The target is a stress-response A/B barrel domain-containing protein from Methylococcaceae.

Target sequence: MKRCYGGLVSLALLGGMGSAWAEPGQVHHVVVAWLKEPGSHSARSRYVEISRGLAKLPGVVSYSVGAAVPSPHALADDSYDVAVAAVFKDKKALEDYNANPAHRKAVDDMRPLVQKLVVYDFVE

Starting binder sequence: QSLRELAREAIRNRVFEYEADDSGDQYVEFPLGATAAGRAARRTPAGRERVRVKLTPEEADLAWSLV

Here is the predicted structure of the unmutated complex.
């Protein structure tokens, strides 16, 4: 089976001696954001609008963006304003997406809206 | 290894939470296990201990580049 890495976002994460690995599985990129105006429909709509530009970038297999589902369940964190779930063909596609100048512009436009965010990246 | 080096490492490893406070100061919070210094303990309570570090503007730009 496979792997690799060739991560460019990076930063000096030292690659192992087996740097010939490929990463065959699709990569899921999840972003959860709390906006500076909590519960604001207009702020969420602006974030969603910017996200739609990101959904069009090369390498994106699927892209969903939306609001938290209200839940009484203690384990269902519904305190965030907006979340993105995106899928990329592989790790390189995600890295190319992050390096795309359109991504840089999008995050520059999103940044003033955001109080807090977290990213979860996982591979199938 | 300084707290700043740990923060950059957590950001590079894509295991972090970003926050900006009301004054405009920017922070990252991350589990110690997201760093090489804490990796051996990653699946233990010590590796899950969270560290919060104030970012330079350059480090905040790096974090945002991964969003």
């Amino acid at each position: 089976m496979k792997r690799c890495y060739g991560g460019l976002v990076s930063l000096a994460l030292l690659g192992g001696m087996g740097s010939a690995w490929a990463e065959p599985g699709q990569v899921h990129h999840v972003v959860v954001a709390w906006l500076k105006e909590p519960g604001s429909h207009s702020a969420r709509s602006r974030y969603v609008e910017i996200s739609r530009g990101l959904a069009k970038l090369p390498g994106v297999v699927s892209y969903s963006v939306g609001a938290a589902v209200p839940s009484p369940h203690a384990l269902a964190d519904d305190s965030y304003d907006v979340a993105v779930a995106a899928v990329f063909k592989d790790k390189k596609a995600l890295e190319d997406y992050n390096a795309n100048p359109a991504h840089r512009k999008a995050v520059d436009d999103m940044r003033p809206l955001v109080q807090k965010l977290v990213v979860y990246d996982f591979v199938e | 290894q300084s707290l700043r080096e740990l923060a950059r490492e957590a950001i590079r490893n894509r295991v972090f939470e970003y926050e900006a406070d009301d004054s405009g100061d920017q922070y990252v919070e991350f589990p110690l296990g997201a760093t090489a210094a804490g990796r051996a303990a990653r699946r233990t309570p010590a590796g899950r201990e969270r560290v919060r570090v104030k970012l330079t503007p350059e480090e905040a730009d790096l974090a945002w580049s991964l969003v």

All structures and outcomes here are computed predictions, and none has been tested experimentally.

What does Ala20Leu + Ala60Glu do to the starting binder? Ala20, in its first strand, hydrogen-bonds through its backbone to target Gln115, while Ala60, in its third helix, grazes target Arg111.

Result: Predicted affinity falls. Leu20 keeps the backbone bonds and packs against target Gln115. Glu60 forms a salt bridge with target Arg111, which loses its hydrogen bond to binder Gln26, so the new pairing may displace a useful one.

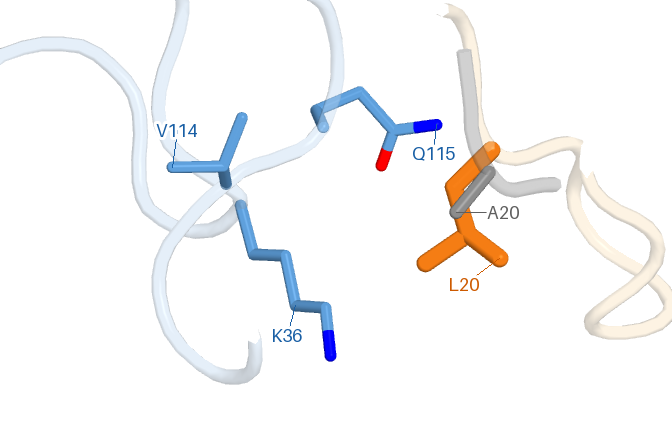
Ala20Leu beside target Lys36, Val114 and Gln115, with the old side chain gray, the new one orange and target residues blue. In every panel, a dashed line is a polar contact in that particular model; the text follows the consensus of the predictions, so the two can differ.

How does the binder respond to Glu17Asp + Leu66Pro? Strand residue Glu17 lies against target Val118 and salt-bridges to target Lys116. Leu66, in the third helix, brushes target His29, Asn98 and Val119.

Result: This mutant ranks far worse than the start, and cannot be placed reliably on the target. Proline lacks a backbone amide hydrogen and may distort the end of the helix.

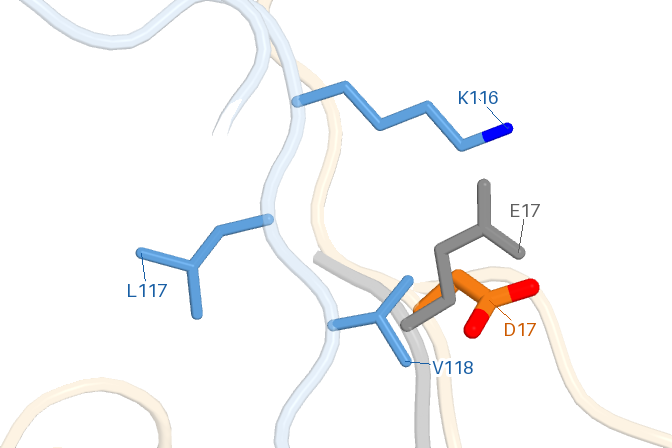
Glu17Asp with target Lys116, Leu117 and Val118.

What happens with Tyr18Val + Ser65Asp? Binder Tyr18 pairs its backbone with target Leu117 and rests against it, and the backbone of Ser65, in the third helix, bonds to target Asn98.

Result: The pair is predicted to be neutral and is not kept. Those contacts survive, and Asp65 gains a salt bridge to target Arg104, while binder Gln26 loses its bond to target Arg111. Gain and loss may cancel.

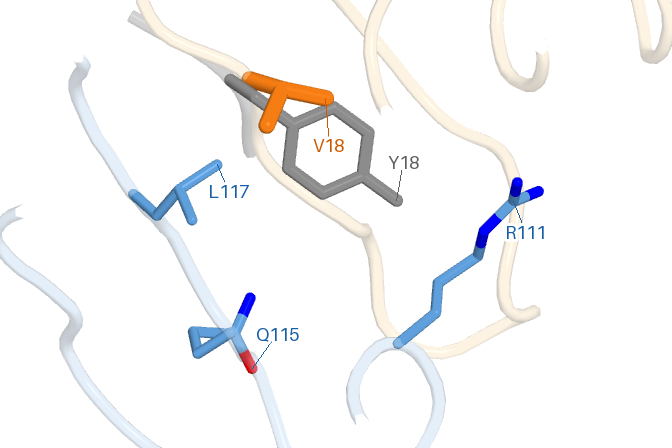
Tyr18Val near target Arg111, Gln115 and Leu117.

What is the effect of Asn13Phe + Leu62Val? These binder residues, in the first and third helices, make no lasting contact with the target.

Result: The mutant is a poorer predicted binder than the start. Neither new residue engages the target steadily, so the contacts do not explain the decline.

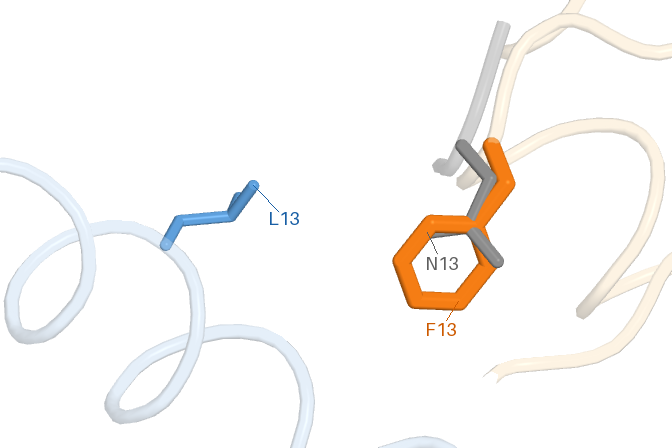
Asn13Phe shown with target Leu13.

How does Arg8Lys + Glu17Asp fare? Binder Arg8, in the first helix, has no regular target partner, whereas Glu17 meets target Lys116 and Val118.

Result: Predicted affinity is about unchanged, and the start remains the best design so far. Lys8 stays unengaged, and the shorter Asp17 retains only target Val118. This suggests that the salt bridge is dispensable, and that proline was the main problem in Glu17Asp + Leu66Pro.

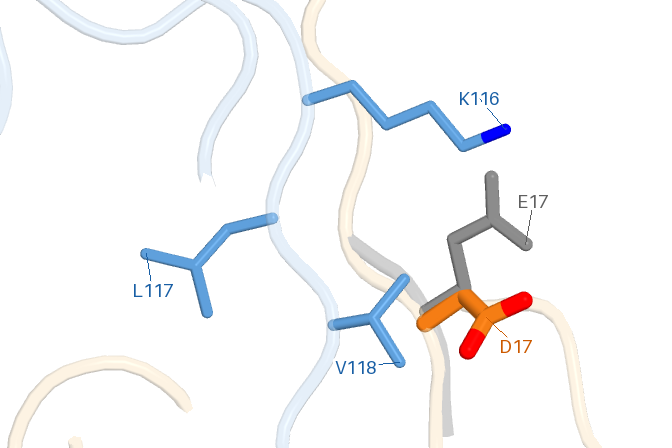
Glu17Asp alongside target Lys116, Leu117 and Val118.

What follows from Glu17Leu + Tyr18Trp? In the binder's first strand, Glu17 contacts target Lys116 and Val118, and Tyr18 contacts target Leu117.

Result: The pair is expected to enhance affinity, and both substitutions are carried forward. Leu17 gives up the salt bridge but packs against the same two residues. Trp18 keeps the backbone bond to target Leu117 and spreads over target Val114, Gln115 and Lys116. Broader nonpolar coverage of this strand probably helps, though neither substitution can be credited separately.

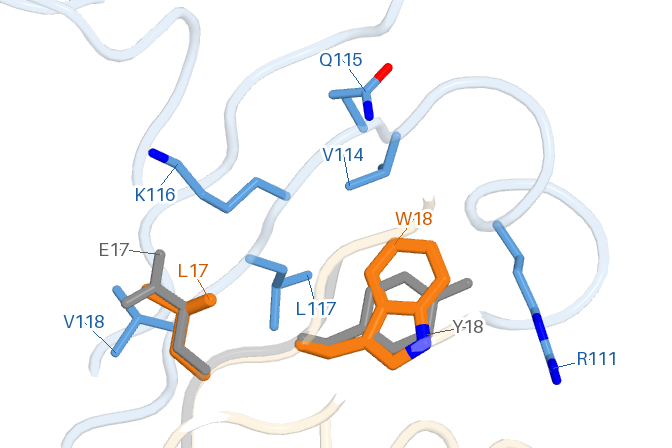
Tyr18Trp and Glu17Leu with target Arg111 and Val114 through Val118.

What does Arg14Val + Val67Leu do to this design? Binder loop residue Arg14 rests on target Leu94, hydrogen-bonds to target Asn98 and salt-bridges to target Asp121. The terminal Val67 sits against target Val31 and Leu117, its backbone bonded to target His29.

Result: Predicted affinity falls sharply. Leu67 keeps those contacts and adds target Val107. Val14 touches target Val119 and Asp121 without arginine's polar bonds, and binder Ser65 releases target Asn98. Losing the polar link to target Asp121 is a plausible cause, though the bulkier Leu67 may contribute.

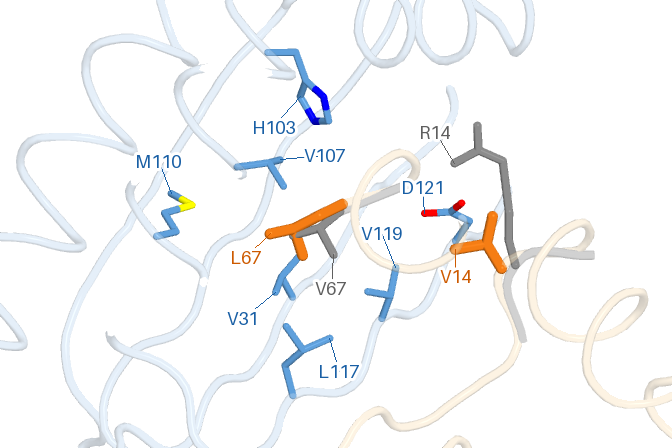
Val67Leu and Arg14Val among target Val31, Val107, Leu117, Val119 and Asp121.

How does Glu19Lys + Val67Tyr compare with the best design so far? Binder Glu19, in the first strand, leans on target Lys116, and Val67 nestles against target Val31 and Leu117.

Result: It is a much poorer predicted binder. Lys19 still touches target Lys116, while Tyr67 reaches target Tyr47, Leu54 and Met110 and adds hydrogen bonds. However, binder Phe16 loses its backbone bond to target Val119. The large ring may shift the binder, and two neighboring lysines may repel.

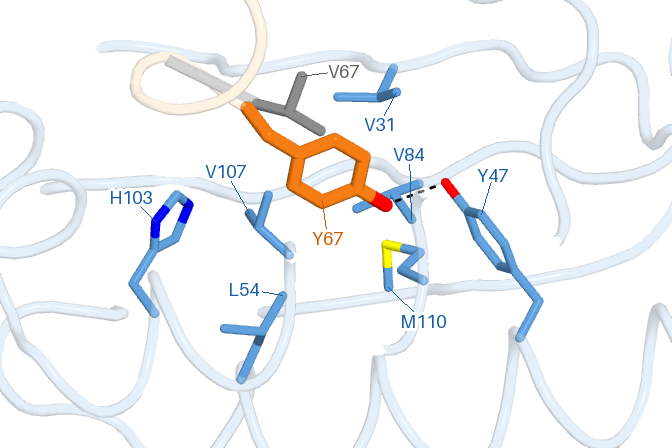
Val67Tyr amid target Val31, Tyr47, Leu54, His103, Val107 and Met110.

What comes of Val15Ala + Leu66Gln? Binder Val15, in the first strand, has no persistent target contact, and Leu66 only skims target His29 and Asn98.

Result: Predicted affinity rises, and both substitutions are kept. Ala15 lightly touches target Val119, as does Gln66, which also still skims target His29 and Asn98. Glutamine may suit these partly polar surroundings, but such faint contacts offer no firm explanation.

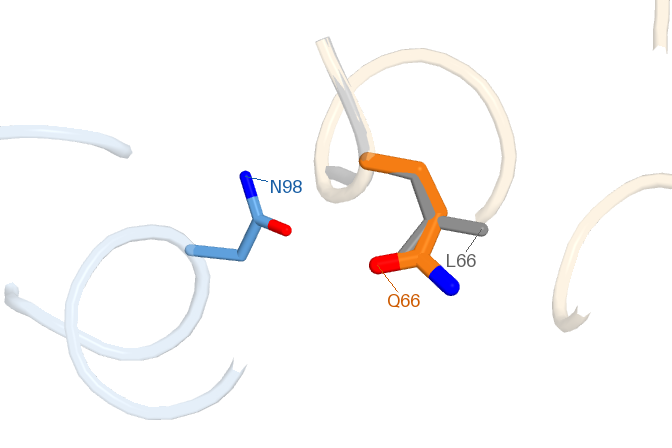
Leu66Gln next to target Asn98.

Where does Leu17Arg + Glu19Lys rank? Both binder residues lie against target Lys116, and Leu17 also covers target Val118.

Result: It ranks far below the best design so far. Arg17 retains only target Val118, Lys19 stays by target Lys116, and binder Phe16 loses both its packing and its backbone bond with target Val119. Two positive charges flanking a target lysine probably loosen the strand pairing.

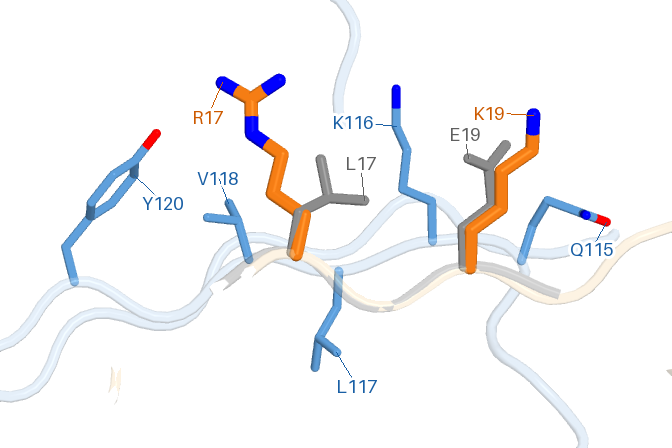
Leu17Arg and Glu19Lys opposite target Gln115 through Val118 and Tyr120.

What about Trp18Val + Glu19Pro? Binder Trp18 spans target Val114 through Leu117 and pairs with the latter's backbone, while Glu19 touches target Lys116.

Result: The combination is predicted to be strongly deleterious, and no dependable bound arrangement emerges. Valine was tolerated here earlier in place of tyrosine, which casts suspicion on proline, a poor strand former. Removing tryptophan's broad surface may add to the cost.

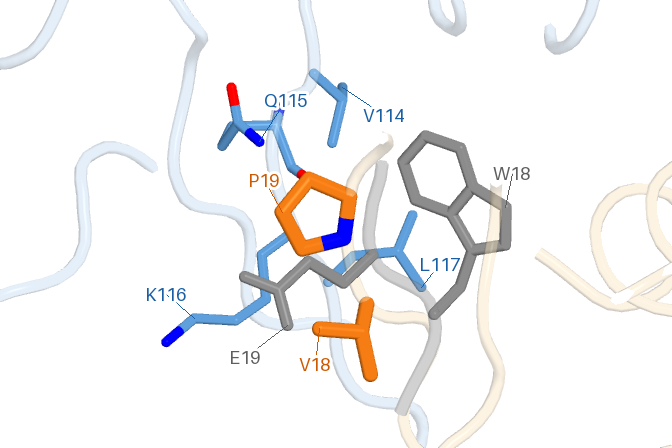
Trp18Val and Glu19Pro, overlaid on the earlier design's pose, with target Val114 through Leu117.

How does Arg14Asn + Ala20Lys turn out? Binder Arg14 engages target Leu94, Asn98, Val119 and Asp121, and the backbone of Ala20 bonds to target Gln115.

Result: The mutant ranks about the same and is not adopted. Asn14 hydrogen-bonds to target Asp121, including backbone to backbone, which may compensate for the missing salt bridge. Lys20 preserves the backbone bonds despite lying near the like-charged target Lys36. Binder Ser65 loses its bond to target Asn98, suggesting that this link is not essential.

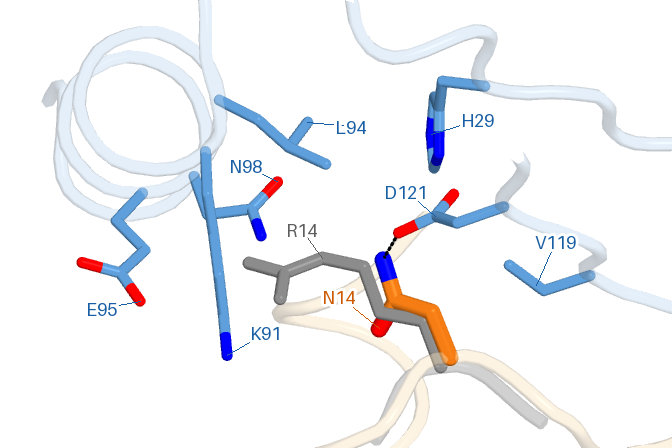
Arg14Asn with target Leu94, Asn98, Val119 and Asp121.

What does Gln26Phe + Asp61Glu bring? Both binder residues hold target Arg111, Gln26 by a hydrogen bond from the second strand and Asp61 by a salt bridge from the third helix.

Result: The pair is expected to reduce affinity greatly. Phe26 merely packs against the arginine, and Glu61 keeps the bridge but approaches the negative target Asp108. Binder Arg14 also loses interactions with target Leu94, Asn98 and Asp121. A missing hydrogen bond and new repulsion may together unsettle the wider interface.

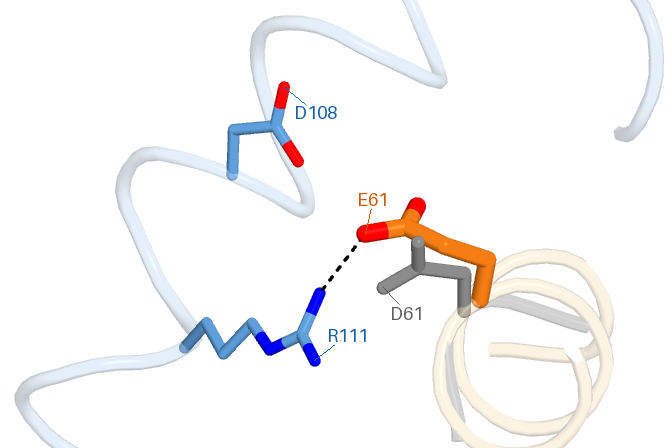
Asp61Glu with target Asp108 and Arg111.

What is the outcome of Arg14Gln + Asp21Glu? Binder Arg14 bonds to target Asn98 and Asp121 and touches target Leu94 and Val119. Asp21, in the first strand, scarcely reaches target Gln115.

Result: Predicted affinity drops steeply. Gln14 contacts only target Asp121, with a hydrogen bond but without the backbone pairing that asparagine made. Glu21 remains peripheral, and binder Trp18 slips off target Gln115. Glutamine may simply replace too little of what arginine supplied.

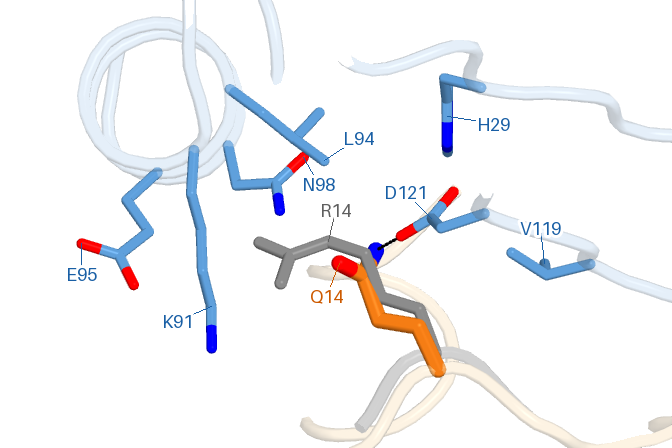
Arg14Gln near target Leu94, Asn98, Val119 and Asp121.

How does the binder take Arg14Tyr + Gln26Asp? Its Arg14 links target Asn98 and Asp121, and its Gln26 hydrogen-bonds to target Arg111.

Result: This mutant ranks far worse. Tyr14 bonds to target Asn98 but only rests against target Asp121. Asp26 gains a salt bridge to target Arg111, and binder Gln66 replaces Ser65 in bonding to target Asn98. The lost polar link to target Asp121 is again a suspect, although Asp26 cannot be cleared.

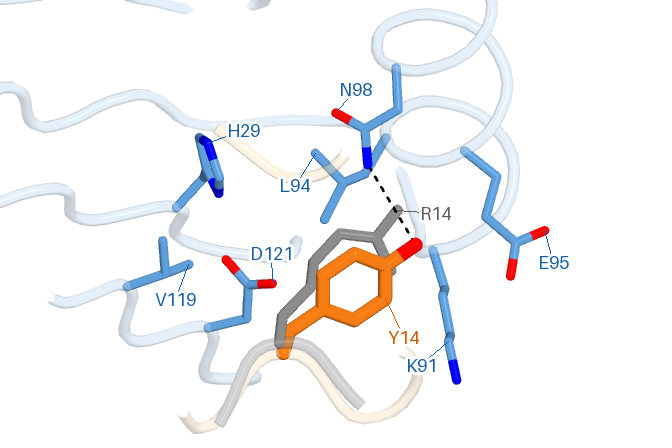
Arg14Tyr beside target Leu94, Asn98, Val119 and Asp121.

What changes with Glu19Leu + Gln66Val? Binder Glu19 lies on target Lys116, and Gln66 makes glancing contact with target His29, Asn98 and Val119.

Result: The pair is predicted to be deleterious. Leu19 still packs against the lysine, Val66 no longer reaches target Val119, and binder Ser65 loses its bond to target Asn98. The cost may come from removing a complementary charge, or from valine's modest helix propensity.

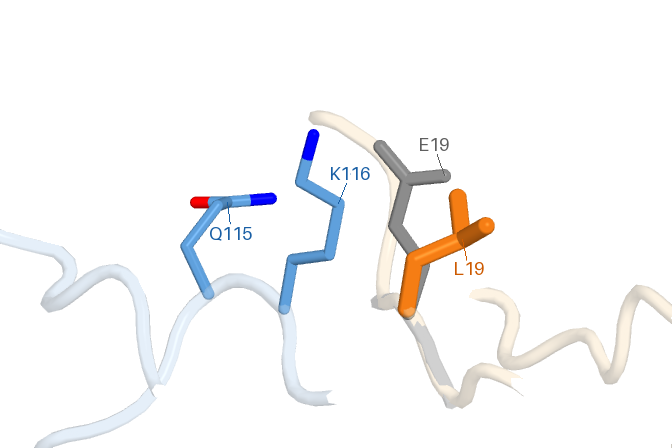
Glu19Leu with target Gln115 and Lys116.

How does Ala20Leu + Thr44Ser perform? Binder Ala20 is joined through its backbone to target Gln115, while Thr44 occupies a loop with no sustained target contact.

Result: The mutant is a better predicted binder and becomes the best design so far. Leu20 makes the same backbone bonds and Ser44 stays unengaged, leaving the gain unexplained by contacts. Leu20 ranked worse alongside Ala60Glu, so its companion substitution or the surrounding sequence appears to matter.

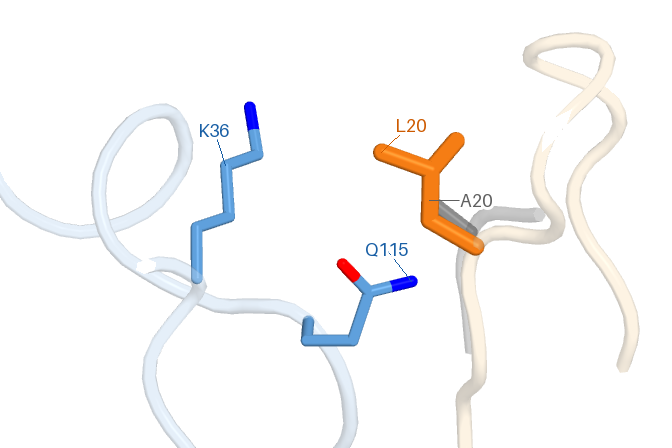
Ala20Leu near target Lys36 and Gln115.

What happens with Leu20Ser + Trp64Ile? The backbone of binder Leu20 bonds to target Gln115, and Trp64, in the third helix, presses against target Val107, Arg111, Val114 and Leu117.

Result: A large fall in predicted affinity follows. Ser20 keeps the backbone bonds, but Ile64 misses target Val114. Binder Phe16 also parts from target Val119, and Trp18 from target Gln115. Isoleucine may underfill the space that tryptophan occupied, although serine could share the blame.

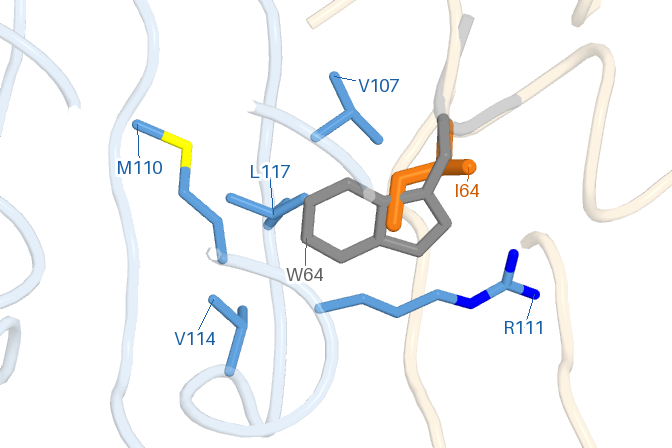
Trp64Ile among target Val107, Met110, Arg111, Val114 and Leu117.

What is the effect of Arg14Gly + Asp25Glu? Binder Arg14 contacts target Leu94, Asn98 and Asp121, and Asp25, in the second strand, has no stable target partner.

Result: The pair is predicted to be neutral and is not carried forward. Glu25 stays unengaged, and binder Gln66 takes over from Ser65 at target Asn98. Gly14 pairs its backbone with that of target Asp121, as asparagine did, which suggests that this bond can stand in for arginine's side chain.

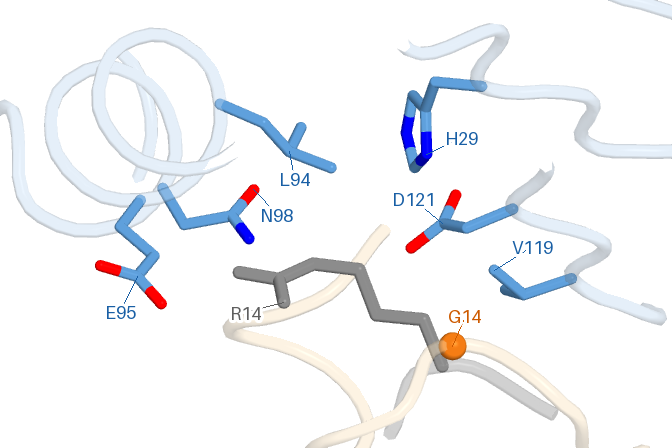
Arg14Gly with target Leu94, Asn98, Val119 and Asp121.

The best design overall carries Glu17Leu + Tyr18Trp, Val15Ala + Leu66Gln and Ala20Leu + Thr44Ser. It ranks far better than the start, and its interface is predicted with confidence.

Final binder sequence: QSLRELAREAIRNRAFLWELDDSGDQYVEFPLGATAAGRAARRSPAGRERVRVKLTPEEADLAWSQV

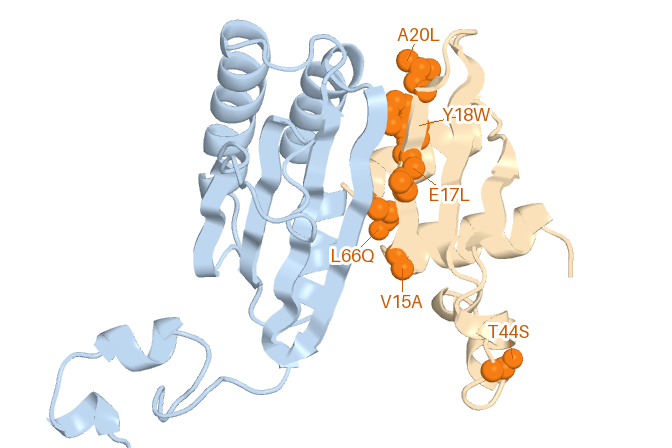
The whole final complex, with the target pale blue, the binder pale orange and side chains that differ from the start as orange spheres.

What does this target want from a binder? The predictions favor a strand whose backbone pairs with target Val119, Leu117 and Gln115, here through binder Phe16, Trp18 and Leu20. Along it they favor nonpolar Leu17 together with the broad ring of Trp18, and an acidic Glu19 beside target Lys116. At binder position 14 they favor arginine's salt bridge to target Asp121, or asparagine or glycine bonding to that residue's backbone. Elsewhere they favor keeping bulky Trp64 and compact Val67 on the hydrophobic surface around target Val31, Val107 and Leu117, with binder Gln26 and Asp61 as polar partners for target Arg111.

Because substitutions came in pairs, individual warnings are inferences. The predictions disfavor binders with proline at 19 or 66, positive charges at 17 and 19, valine, glutamine or tyrosine at 14, a smaller side chain at 64 or a larger one at 67. They also give no encouragement to adding salt bridges to target Arg111.